A tryptophan sits beside a tyrosine on a strand of CutA1, the divalent ion tolerance protein of Coraliomargarita, and this aromatic pair marks the site addressed by our binder, a nanobody of 123 residues. Every structure here is predicted, and every verdict on binding is computed from those models rather than measured.

The target sequence is: MSTGLCIGWTTIGSESAACELARELIACGLVACVQLEGPVRSMYKWDGRLCDEVEWRLMLKFAEAQSEAVEAKILHLHPYVTPEWVVVRADQVSLQYLNWVLGE

The starting nanobody is: QVQLQESGGGLVQAGGSLRLSCAASERNLNNYVVGWFRQAPGREREFLAQIKLSNDLPYYAESVKDRTTISRDNAKNTVYLEMNNLNADDTGIYFCAATRNIRSGSAPQYKYWGQGTQVTVSS

The predicted pose of the binder on its target:
Amino acid sequence: MSTGLCIGWTTIGSESAACELARELIACGLVACVQLEGPVRSMYKWDGRLCDEVEWRLMLKFAEAQSEAVEAKILHLHPYVTPEWVVVRADQVSLQYLNWVLGE
Amino acid sequence: QVQLQESGGGLVQAGGSLRLSCAASERNLNNYVVGWFRQAPGREREFLAQIKLSNDLPYYAESVKDRTTISRDNAKNTVYLEMNNLNADDTGIYFCAATRNIRSGSAPQYKYWGQGTQVTVSS
């Protein structure tokens, strides 16, 4: 059923901060790939007020077996107290790409 | 119920440096972020830097990151902002702020604020 590949997303307030976070995640060996996207416009309500901010999004690809460690690293390295961290499992992945992500 | 007090403002010559202090009344702020903002006359408050107190992780606004350092002295329950190579555009009131719940470095997300300390940069 599951391919064993996970995709996770987080956002941060600048491109340079996104790059620094991406380098740390790659260097620790927990994720196969980090893609940076931005700028994005983040709109949300916080403490009763509308927030409308520019951020940079990171997309991470990693083995499901690493998911708890990846989450812990994100929460530790991220400068926000309540950062976005959302994970989905991939239903279909091309075989050679999957083998690369899983280290097979 | 966090009370914050800034100090270290005053007159600074252009090209010089500042070191501001933010003393907090609450002893246990490990789940907090402390940030520094400034406000020039007629402008909105501008985010400068923040530090996550659980692990002393700093985060800086792009416009000032190459000349700014935020740090903490846990023994004194004080957060510091150092900024070098000042110019007239750095003149304003500098505020420290704190909150437990932050998603970004914007002013609306900070709950507790100091009264501010004036910094004036002369040429």

Numbering runs sequentially along each chain, without an antibody scheme. The nanobody's CDR3 lies against the target's Y44, W46, E53 and Y80–T82 loop, its CDR2 follows target residues L75–P79, and its framework reaches target S14 and S16. Each step makes replacements in the parent, the best nanobody so far.

Is binding diminished by V to T at position 33, R to K at 100, S to G at 104 and S to D at 106? Yes, the predicted loss is large, and the variant finds no reliable pose. In the parent, V33 rests on target V81, and both serines hydrogen-bond to target E53. Glycine removes a hydroxyl and aspartate brings like charges together, so either could contribute.

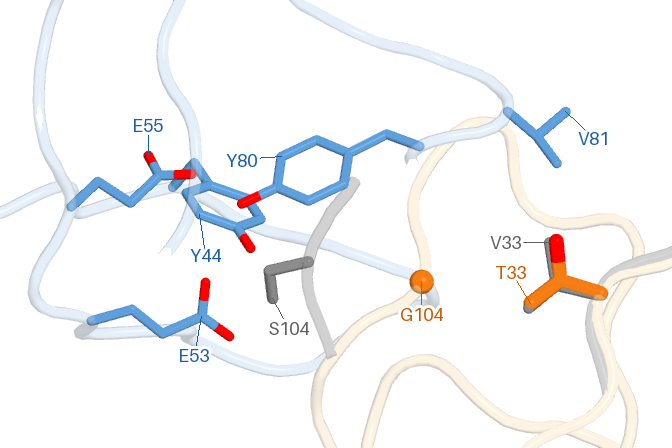
S to G at 104 and V to T at 33, laid onto the parent's pose near target Y44, E53 and V81, with old side chains gray, new ones orange and target residues blue. Here and below, any dashes link polar atoms that lie close in one sampled model; some don't hold up in repeat predictions, and the text doesn't count them.

What follows from N to S at position 30, S to I at 54, I to A at 102 and Q to N at 109? Predicted binding becomes weaker, and the placement is uncertain. The first two positions have no steady contact. Alanine trims the side chain lying on target Y80 and V81, while asparagine may be too short to keep Q109's hydrogen bond to target Y44.

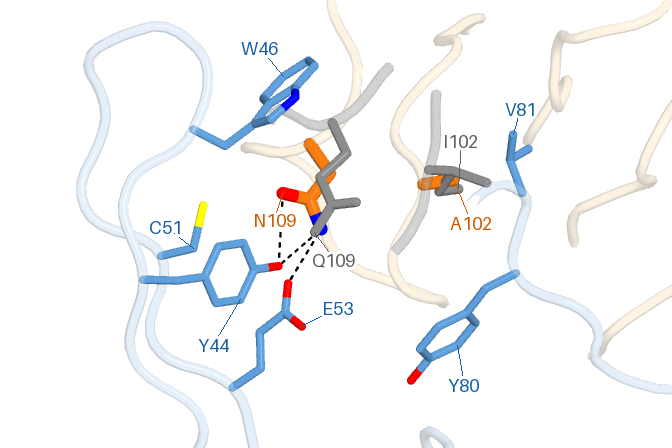
Q to N at 109 and I to A at 102, with target Y44, W46, Y80 and V81.

Is there any benefit from L to F at position 57, N to S at 101, I to D at 102 and S to K at 104? None; the set is a severe predicted liability, with no dependable model of the complex. The parent's I102 and S104 both touch target Y80, where two new charges may be hard to accommodate. L57 also has to trade its fit against target L77–P79 for that of a bulkier ring.

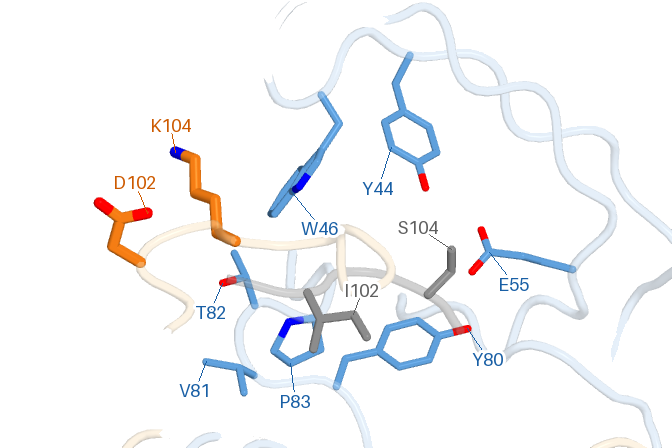
S to K at 104 and I to D at 102, laid onto the parent's pose beside target Y44, Y80 and V81.

How should we characterise K to R at position 52, I to Q at 102, R to P at 103 and Q to H at 109? As very unfavourable in the prediction, which settles on no pose. The parent's K52 bonds to the backbone of target L75 and H78, and R103 forms salt bridges with target E55 and E84. Proline removes that charge and may also distort the backbone next to 102, which pairs with the target's.

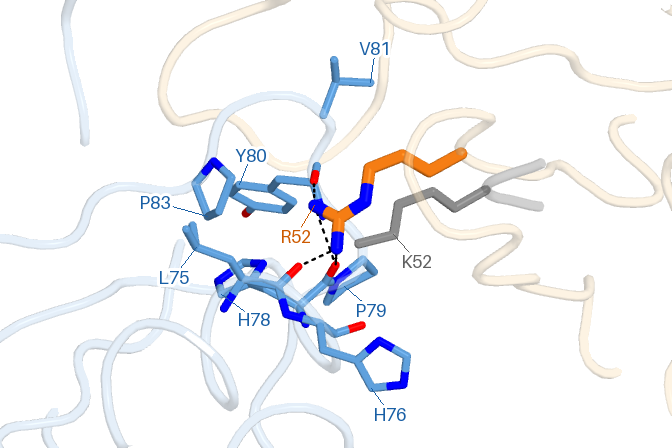
K to R at 52, with target L75, H76 and H78.

How does a variant with N to D at position 55 and L to Y at 57 compare with the parent? Its predicted affinity falls far short, and its position is unresolved. N55 donates a hydrogen bond to the backbone of target H76, which an aspartate side chain cannot normally do. Tyrosine may also crowd the space L57 occupies; we cannot separate the two.

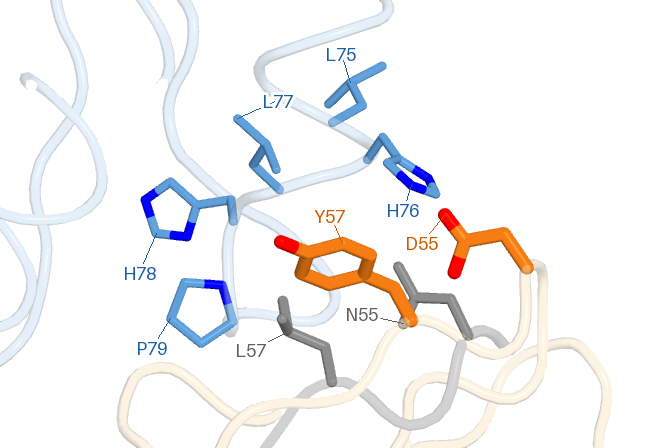
L to Y at 57 and N to D at 55, along target H76, L77 and P79.

Does N to I at position 101 reduce binding? Yes, sharply in the model, leaving no trustworthy pose. The parent's N101 only grazes target W46 and T82, so its contacts do not explain this. Perhaps a branched, nonpolar side chain disturbs the shape of CDR3.

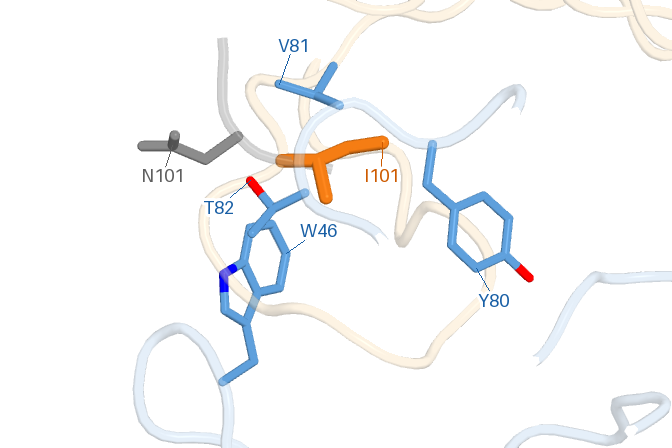
N to I at 101, near target W46 and T82.

Is binding diminished by R to K at position 100, S to N at 104, S to P at 106 and Q to R at 109? Yes, greatly, by prediction, and the nanobody cannot be placed with confidence. R100 hardly meets the target, but the other three supply hydrogen bonds to target Y44 and E53. Altering them together plausibly unravels that network.

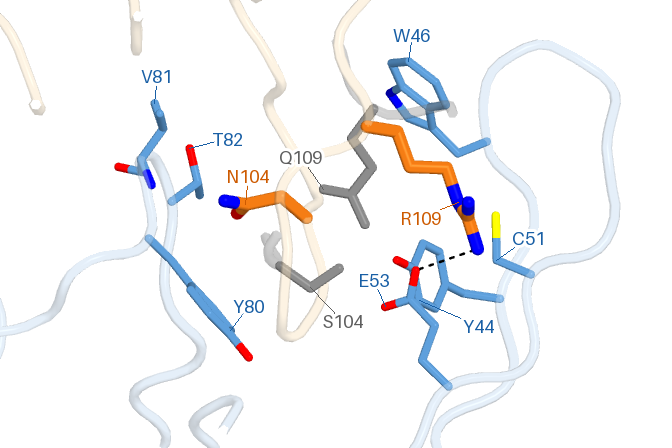
Q to R at 109 and S to N at 104, with target Y44, W46 and E53.

What follows from N to T at position 31, I to G at 102, R to H at 103 and Q to H at 109? Predicted binding becomes stronger, and this variant is the new parent. H109 keeps the hydrogen bond to target Y44 and now lies against both Y44 and W46, as suits a flat, polar ring. H103 touches the same pair without arginine's salt bridges. G102 loses side-chain packing but still pairs with the backbone of target V81 and T82, while T31 makes no steady contact. No single replacement can take the credit.

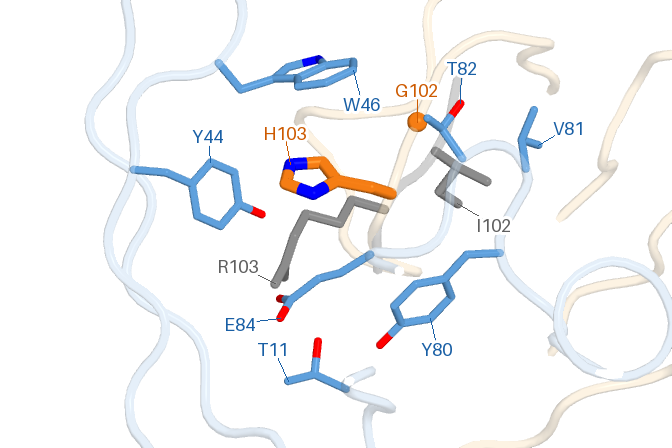
R to H at 103 and I to G at 102, with target Y44, W46, V81 and T82.

Is there any benefit from H to N at position 109? None; it is a major predicted liability. Asparagine bonds to target E53 and gives up Y44 and W46. Elsewhere, the nanobody's Y59 and G102 lose hydrogen bonds to the backbone of target G13 and V81, and a new salt bridge from K111 to target D47 does not compensate. Contact with the aromatic pair appears to steady the wider interface.

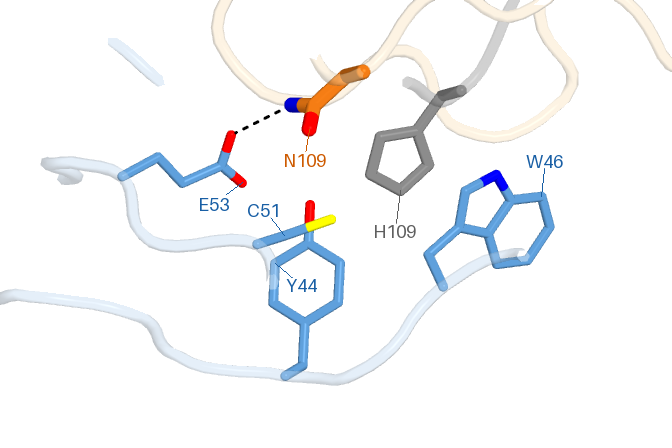
H to N at 109, with target Y44, W46 and E53.

How should we characterise G to Y at position 102 with S to E at 104? As strongly unfavourable for predicted binding, with no convincing pose. Glutamate puts a negative charge where serine bonds to target E53, and tyrosine adds considerable bulk where the two backbones meet.

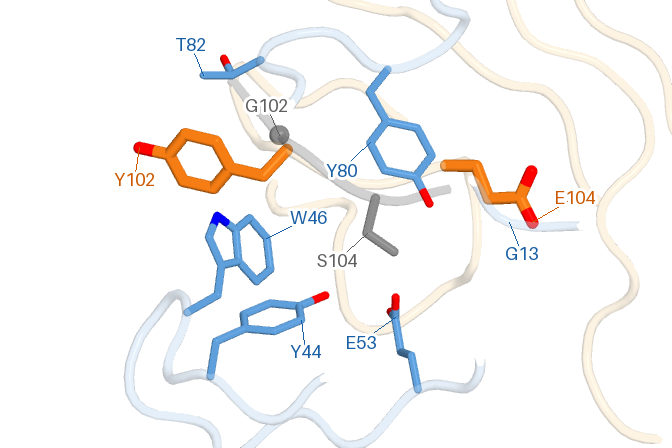
G to Y at 102 and S to E at 104, near target E53, Y80 and T82.

How does the parent compare with a variant carrying T to D at position 31, G to N at 102, H to P at 103 and H to Q at 109? The variant falls far short in predicted affinity, and its docking is uncertain. Both histidine rings leave target Y44 and W46, and proline again constrains the backbone at 103. Any one replacement could be harmless within such a group.

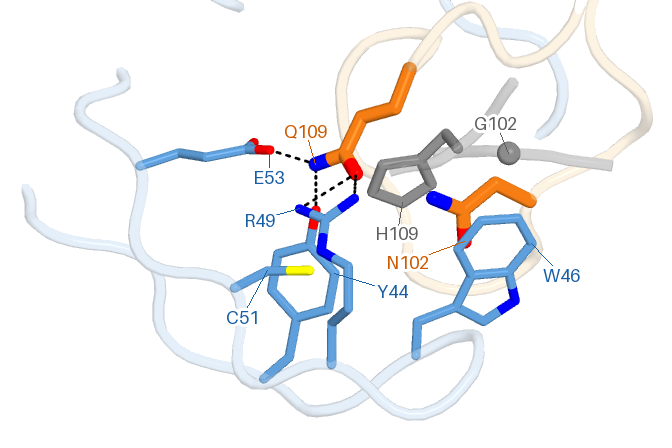
H to Q at 109 and G to N at 102, with target Y44, W46 and E53.

Do N to S at position 101 and S to N at 104 reduce binding? Yes, the prediction is weaker. S101 still touches target W46, but N104 rests on target Y80 and no longer bonds to E53. Nearby, G102 loses its pairing with target T82, and H103 leaves W46. The longer side chain at 104 may be shifting the loop.

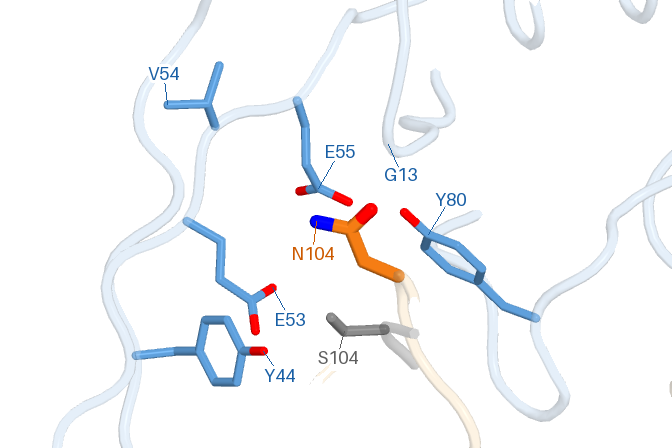
S to N at 104, with target Y44, E53 and Y80.

Is binding diminished by Y to R at position 59? Yes, the predicted drop is large, and no pose is well supported. The tyrosine ring lies against target A17 and P79 while its hydroxyl bonds to the backbone of G13. Flexible, charged arginine probably cannot do both jobs.

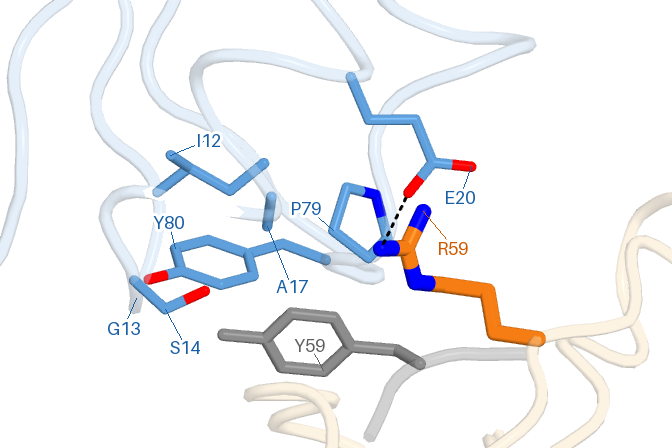
Y to R at 59, with target G13, A17 and P79.

What follows from G to N at position 102 on its own? Predicted binding becomes stronger, and we carry it forward. Asparagine preserves the backbone pairing with target V81 and T82, leans on Y80, and adds a hydrogen bond to the V81 backbone. The nanobody's Y59 also gains contact with target I12 and Y80. The earlier loss in a group containing this replacement therefore probably arose from its companions.

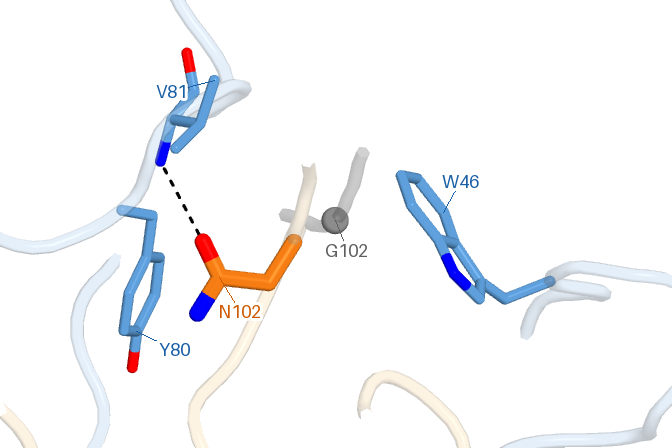
G to N at 102, beside target Y80 and V81.

Is there any benefit from H to R at position 103 with G to H at 105? Yes, a predicted benefit, and both enter the parent. Glycine scarcely reaches target Y80, whereas H105 hydrogen-bonds to it. R103 stays on target Y44 and W46, but drops histidine's contacts with T82–E84 and does not regain its original salt bridges. The new bond is a plausible source of the gain, though it is not tested alone.

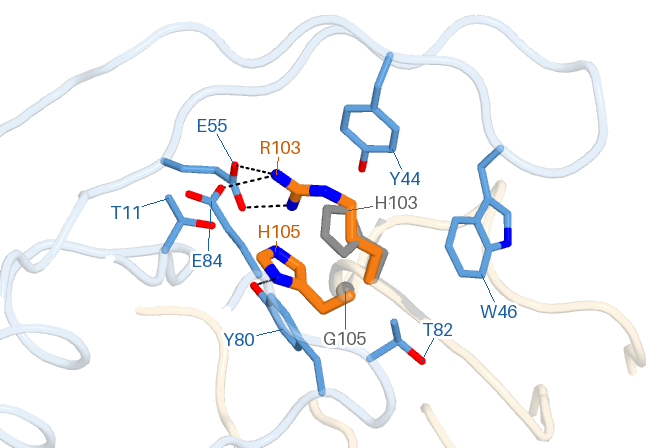
H to R at 103 and G to H at 105, with target Y44, W46 and Y80.

How should we characterise L to F at position 57, N to L at 101, S to A at 104 and H to Y at 109? As highly unfavourable in the model, which yields no secure placement. Leucine and alanine cannot make the side-chain hydrogen bonds that N101 now forms with target T82 and S104 with target E53. The larger rings at 57 and 109 may also fit poorly.

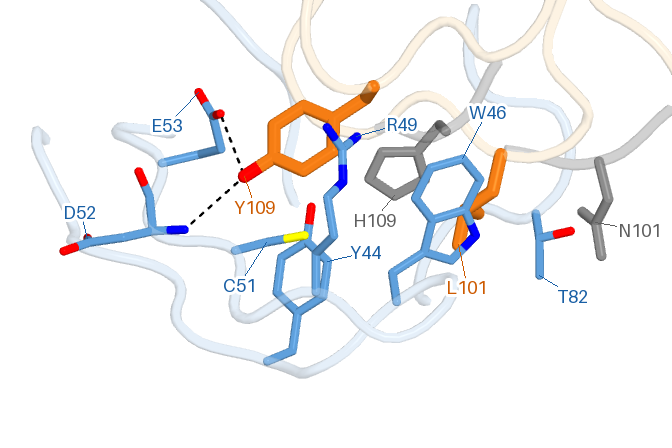
H to Y at 109 and N to L at 101, with target Y44, W46 and T82.

How does a variant with N to E at position 101, R to S at 103, S to L at 106 and P to E at 108 compare with the parent? It matches closely in predicted affinity, and the parent stays. E101 touches target T82 but leaves W46, while S103 leaves Y44 and bonds to T82. L106 trades a hydrogen bond to target E53 for packing against C51 and E53, and E108 settles against target R49 and C51. H105 loses its bond to target Y80, so gains and losses seem to cancel.

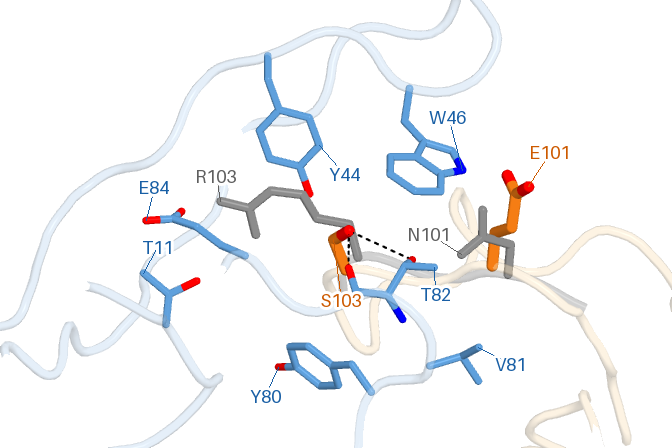
R to S at 103 and N to E at 101, with target Y44, W46 and T82.

The best design overall keeps N to T at position 31, I to N at 102, G to H at 105 and Q to H at 109, with arginine restored at 103. It is predicted to bind far better than the start, with a confidently modelled interface.

Its sequence is: QVQLQESGGGLVQAGGSLRLSCAASERNLNTYVVGWFRQAPGREREFLAQIKLSNDLPYYAESVKDRTTISRDNAKNTVYLEMNNLNADDTGIYFCAATRNNRSHSAPHYKYWGQGTQVTVSS

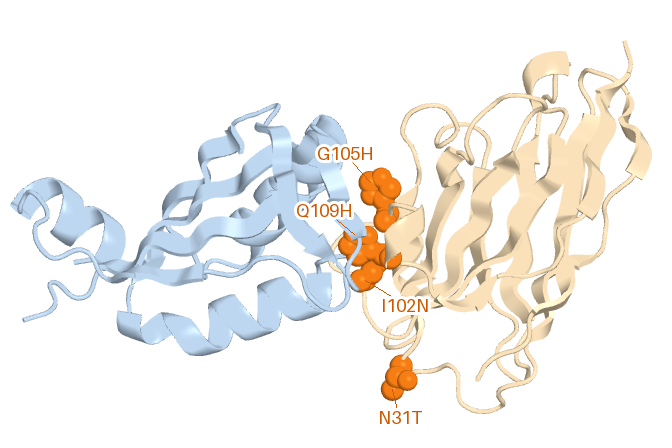
The final complex, with the target pale blue, the nanobody pale orange and side chains that differ from the start as orange spheres.

What does this target want from a binder? The predictions favour a flat, polar side chain at nanobody position 109 that reaches target Y44 and W46, and a tyrosine at 59 that spans target G13, A17 and P79. They favour backbone pairing with target V81 and T82 at position 102, where asparagine adds a hydrogen bond of its own. With less certainty, they favour serine at 104 facing target E53, histidine at 105 facing Y80, and an intact K52, N55 and L57 along target L75–H78. Positions 103 and 106 appear more flexible, and the salt bridges from 103 seem dispensable.

The predictions argue most directly against isoleucine at 101, asparagine at 109 and arginine at 59. Proline at 103, larger rings at 57 and acidic residues at 104 or 106 appear only in losing combinations, so they remain suspects to avoid.